How can a small protein cover scattered hydrophobic side chains while also satisfying the polar groups between them, which must give up water when a partner arrives? That was the problem posed by a site on a prephenate dehydratase domain-containing protein from Endozoicomonas atrinae.

The target sequence: MSPYANLKVAHGVKLYGDGNNLELNFCGSPLNTFYQAEQNEAEAFVALRNDLVKGNLIDATVQACKVFQIRKVSAVVRLPITMCLLRTAEATAENIPLRKISSHPAALAQITGWKDKKNLIEIEDPAGTSEAARKLATNLLSNDTGAIGSAFLATLYPDLVIAEEQIQDSKDNTTLFGQLTVSRRESPVSDADARRELEATIEIAEHHLGGAFSCFI

The starting design, a 63-residue minibinder: MERIVTIYVVADDELDEEVLAERNREANRVLREAEENDEEVILHVEAAQLNGGAIITLIVEKR

All structures and outcomes here were computed, with each mutation's effect inferred from a predicted interface rather than measured. Each mutant was built from and compared with the reference, meaning the best design so far.

The first mutation, p.Glu46Ile in the binder's second strand, lowered predicted affinity. Glu46 had hydrogen-bonded to target Ser150 and rested against Tyr4 and Phe152, whereas isoleucine found no lasting partner and the binder shifted. A hydrocarbon cannot replace a carboxylate's hydrogen bond, which may explain the loss. The starting design remained the reference.

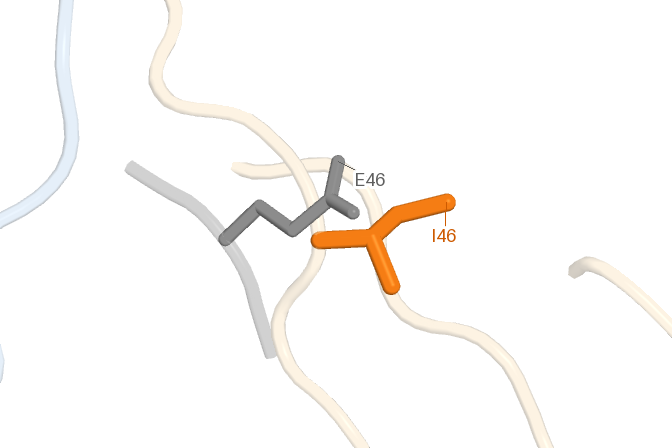
The p.Glu46Ile site, with the old binder laid onto the new pose, the old side chain gray and the new orange; target residues, otherwise blue, are too distant to appear. Here and below, any dashes link polar atoms that lie close in one sampled model; a bond that most other predictions lack is treated as absent in the text.

With p.Leu50Pro, in the loop after that strand, predicted affinity rose sharply. Leucine had only grazed the target, while proline settled against its Leu52 and Ile81. The ring offers a compact nonpolar surface and restricts the backbone, so it may have both fitted this patch and steadied the loop. This mutant became the reference.

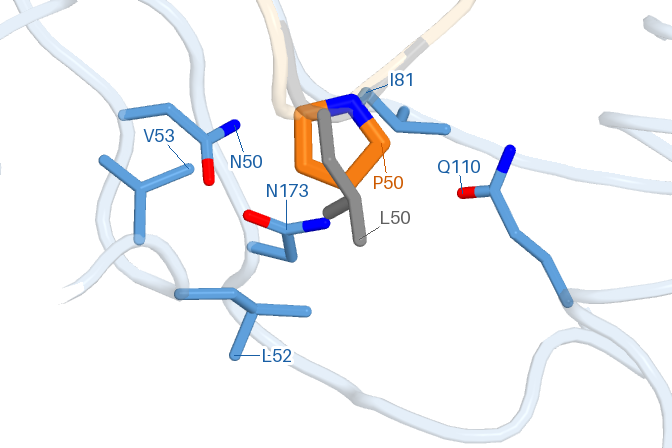
The p.Leu50Pro mutation among target Asn50, Leu52, Val53 and Ile81.

In the binder's helix, p.Asn24Ser left the ranking about the same and was not kept. Serine preserved the hydrogen bond to the backbone of target Phe26 but gave up asparagine's packing against Asn25 and Phe26. Binder Arg23 gained contact with that phenylalanine, perhaps compensating.

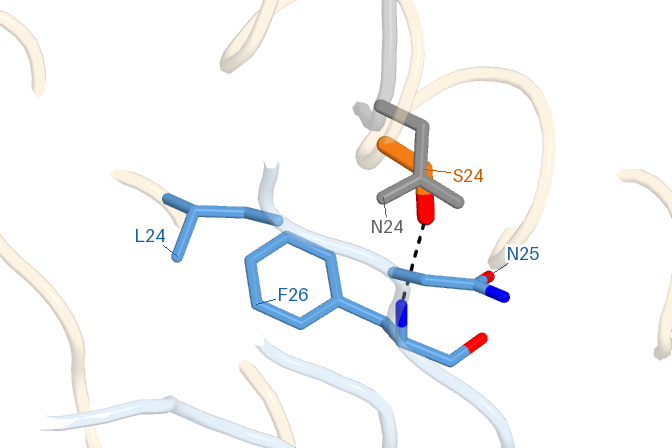
The p.Asn24Ser mutation beside target Leu24, Asn25 and Phe26.

One helical turn along, p.Ala27Lys was expected to reduce affinity greatly and was discarded. Alanine had lightly brushed target Leu24 and Phe26; lysine lay against both and hydrogen-bonded to the Leu24 backbone. However, binder Asn28 lost its own bond to that backbone, and binder Asn24 lost contact with target Asn25. The long side chain apparently made its contacts at its neighbours' expense.

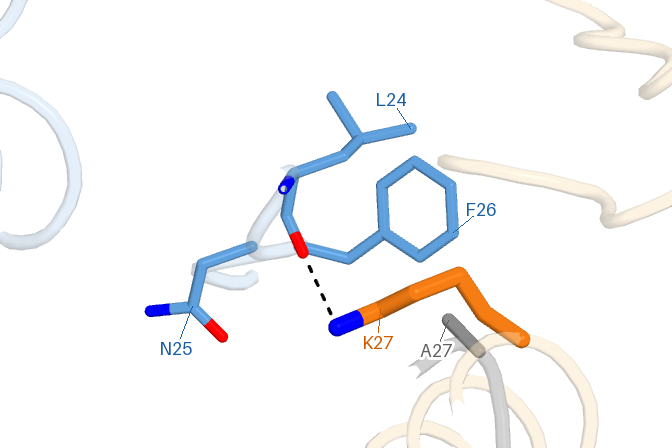
Target Leu24, Asn25 and Phe26 around p.Ala27Lys.

The second-strand mutant p.Glu40Phe ranked lower and was also dropped. Neither side chain held a steady contact with the target, and although binder Pro50 gained one with target Gln110, the contacts did not explain the decline.

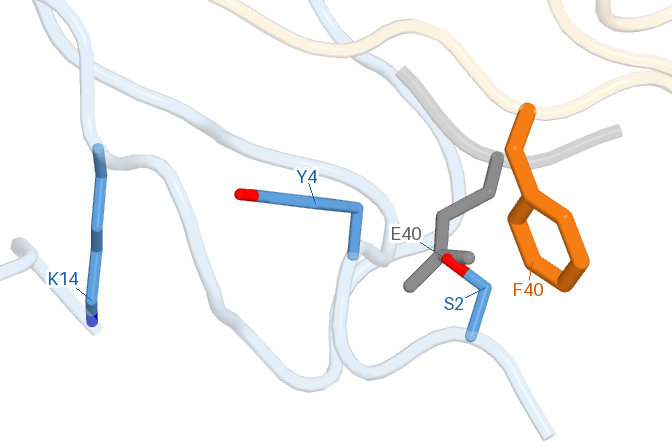
The p.Glu40Phe mutation with target Ser2, Tyr4 and Lys14.

Combining p.Glu35Tyr in the helix with p.Val45Leu and p.Ala47Tyr in the second strand made predicted affinity fall steeply. Tyr35 reached target Gly19 and Asn20, and Leu45 kept valine's partners, Phe45 and Leu79. Tyr47 retained target Ile81 but traded Leu79 and Phe177 for Met83, Ala106 and Gln110, and the binder moved. The large ring may not have fitted where alanine sat, although no mutation was isolated. None was retained.

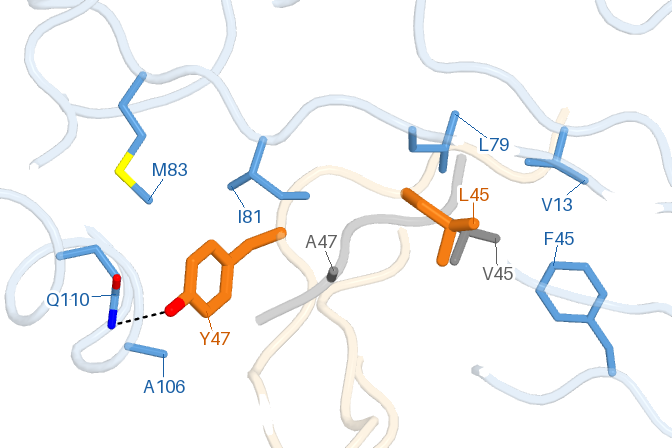
The p.Ala47Tyr and p.Val45Leu mutations near target Phe45, Leu79, Ile81 and Met83, with the old binder laid onto the new pose.

A mutant carrying p.Ile4Val and p.Ile7Phe in the first strand and p.Arg23Phe in the helix ranked higher. Neither isoleucine had engaged the target consistently, but Val4 met its Leu156 and Phe7 its Phe26. Binder Phe23 also leaned on Phe26, which arginine had only skimmed. Enclosing that aromatic ring plausibly helped, though the credit belonged to the set. All three entered the reference.

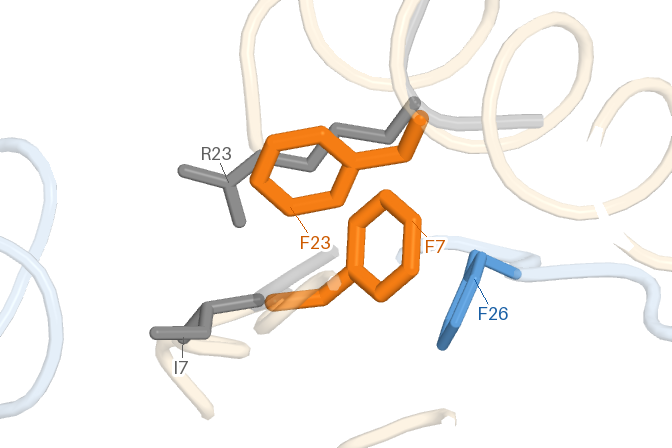
The p.Ile7Phe and p.Arg23Phe mutations around target Phe26, with the old binder laid onto the new pose.

Predicted affinity hardly moved with p.Thr6Gln in the first strand. Threonine had hydrogen-bonded to target Ser130; the longer glutamine bonded to Thr129 and to the backbone of both residues. Meanwhile, binder Asn28 lost its bond to target Leu24, and other packing was lost too. New hydrogen bonds must also repay the cost of shedding water, so gains and losses may have cancelled. The reference stood.

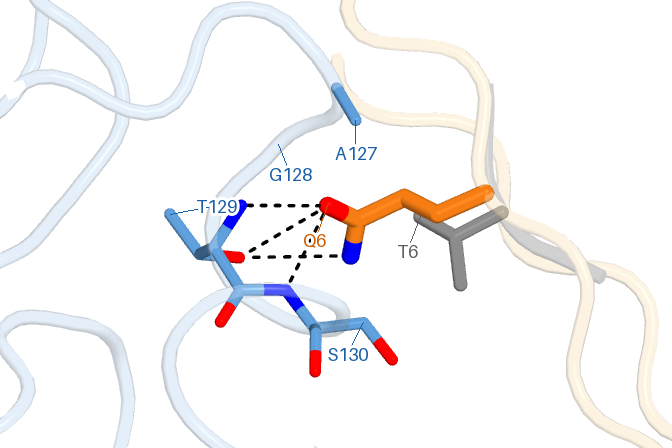
The p.Thr6Gln mutation beside target Gly128, Thr129 and Ser130.

In the third strand, p.Gly52Asp ranked lower and was set aside. Aspartate pressed against target Ile58, which glycine had scarcely reached, but nearby contacts rearranged and the backbone of binder Ala48 lost its hydrogen bond to target Gln110. A charge beside a hydrophobic residue, or the loss of glycine's backbone freedom, could have been responsible.

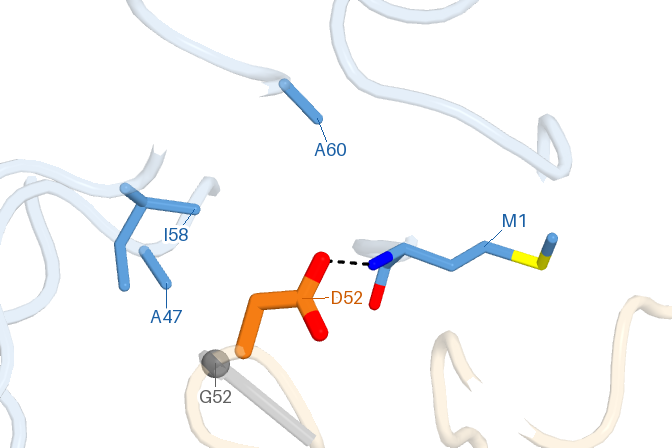
The p.Gly52Asp mutation near target Ala47, Ile58 and Ala60.

Together, p.Leu20Met in the helix and p.Glu46Lys and p.Ala47His in the second strand were expected to reduce affinity substantially. Met20 kept target Phe26 but lost Gly28. Lys46 gave up target Ser150 and Phe152, His47 lost alanine's packing against Leu79, Ile81 and Phe177, and the pose changed. Reversing a charge and adding bulk next door may have dislodged the strand, though their shares could not be separated. The set was rejected.

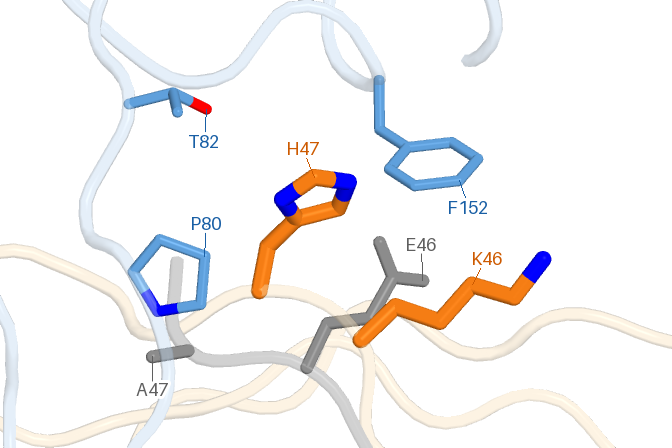
The p.Ala47His and p.Glu46Lys mutations with target Pro80, Thr82 and Phe152, the old binder laid onto the new pose.

The combination of p.Thr6Gln, p.Phe23Lys, p.Asn24Ser and p.Ile55Phe raised predicted affinity and became the reference. In the third strand, Ile55 had made only glancing contact with target Thr129, whereas phenylalanine nestled against His104, Ala107 and Thr129. Gln6 hydrogen-bonded to target Thr129, Lys23 maintained packing against target Phe26, and Ser24 kept the bond to its backbone. Because the mutations at 6 and 24 had each been neutral in earlier references, the broad ring of Phe55 was a plausible contributor, but it was never tested alone.

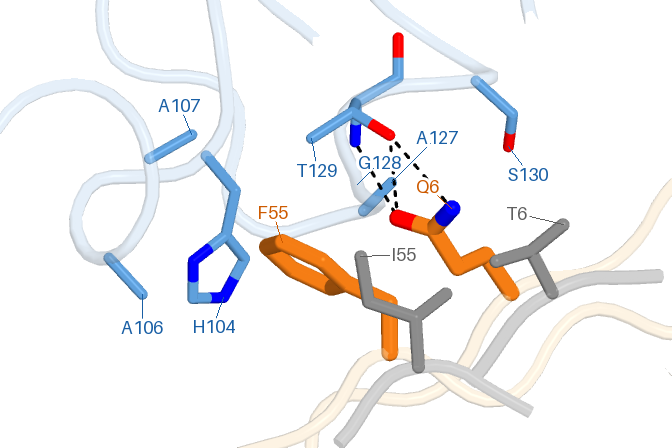
The p.Thr6Gln and p.Ile55Phe mutations among target His104, Ala107, Gly128 and Thr129.

The loop mutant p.Ala11Tyr ranked about level with the reference and was not adopted. Tyrosine kept alanine's contact with target Pro30, added Ser29, Ala47, Ile58 and Ala60, and hydrogen-bonded to the backbone of target Ala47. Possibly offsetting this, binder Asp13 lost its backbone bond with target Gly28, and binder Ile42 parted from target Phe216.

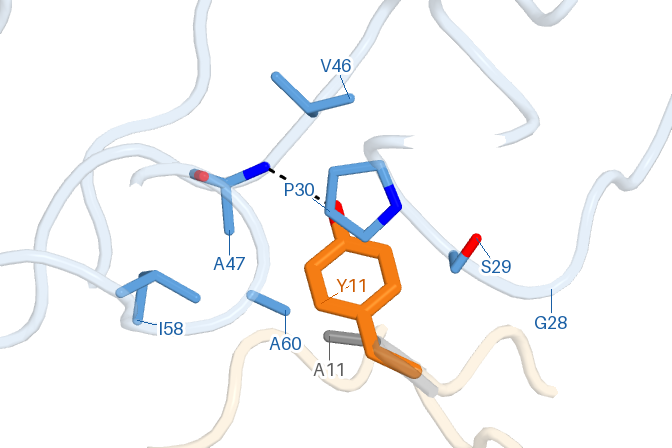
The p.Ala11Tyr mutation with target Ser29, Pro30, Ala47 and Ile58.

Predicted affinity fell heavily with p.Phe7Leu, p.Ala47Ser and p.Gly52Ala, one in each strand, so none was carried forward. Leu7 still met target Phe26, Ser47 kept target Leu79 and Phe177 while bonding to Thr175, and Ala52 reached target Ile58. Elsewhere, contacts with target Tyr157, Phe216 and Gln110 disappeared. The local contacts did not account for so large a drop; a lost aromatic ring, a hydroxyl in nonpolar surroundings and a less flexible backbone were all candidates.

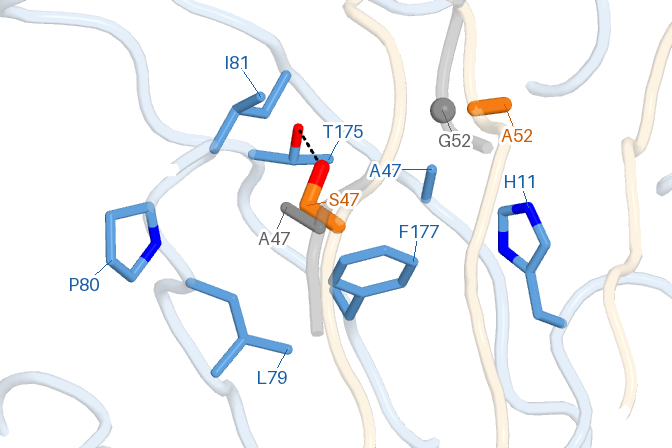
The p.Ala47Ser and p.Gly52Ala mutations with target Leu79, Thr175 and Phe177.

On its own, p.Ala47Met ranked lower, and alanine stayed. Methionine kept target Leu79 and added Pro80, Ile81 and Thr175, but target Phe177 lost its contacts with both this position and binder Ala54. The longer side chain may have propped apart surfaces that alanine allowed to close.

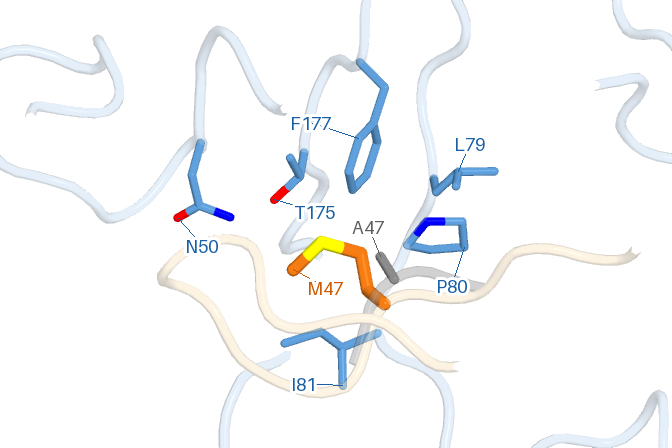
The p.Ala47Met mutation among target Leu79, Pro80, Ile81, Thr175 and Phe177.

With p.Glu40Leu, predicted affinity was essentially unchanged, and the reference was retained. Leucine found target Tyr16 where glutamate had no stable partner, while binder Val4 lost target Leu156, perhaps an even trade.

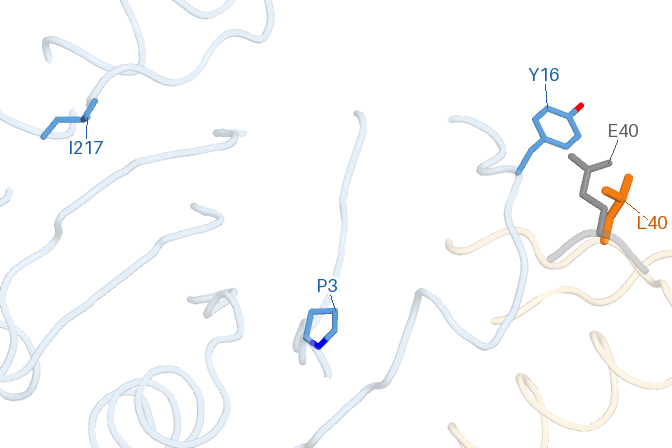
The p.Glu40Leu mutation near target Pro3, Tyr16 and Ile217.

The best design overall was therefore the mutant that introduced Phe55. It ranked far higher than the start, had a confidently predicted interface, and differed from the starting sequence by p.Ile4Val, p.Thr6Gln, p.Ile7Phe, p.Arg23Lys, p.Asn24Ser, p.Leu50Pro and p.Ile55Phe.

Its sequence: MERVVQFYVVADDELDEEVLAEKSREANRVLREAEENDEEVILHVEAAQPNGGAFITLIVEKR

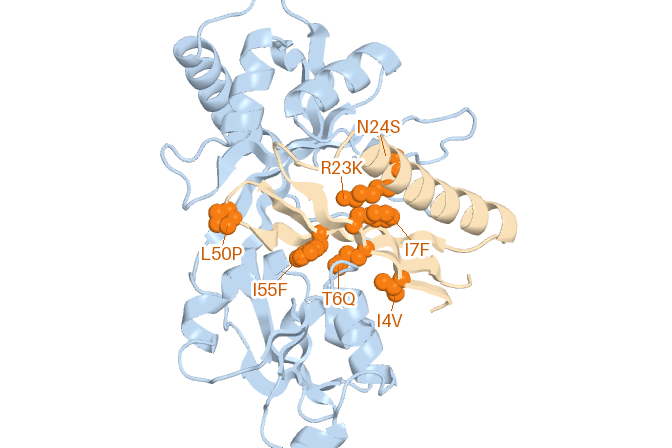
The final complex, with the target pale blue, the binder pale orange and the side chains that differ from the start as orange spheres.

The predictions favored a binder that covered this target's nonpolar patches with closely fitting side chains. Pro50 against target Leu52 and Ile81 had the clearest individual support. Aromatic rings at binder positions 7 and 55, facing target Phe26 and His104 respectively, were favored as parts of combinations, as was Val4 beside target Leu156. Among polar contacts, the preferred designs kept Glu46 bonded to target Ser150, and asparagine or serine at position 24 bonded to the backbone of target Phe26.

The predictions also favored leaving binder Ala27, Ala47 and Gly52 small, since every mutant that replaced one ranked lower, even when the new side chain touched more of the target. They argued against bulk or added polarity at those positions, against replacing Glu46, and against phenylalanine at position 40, where it found no partner.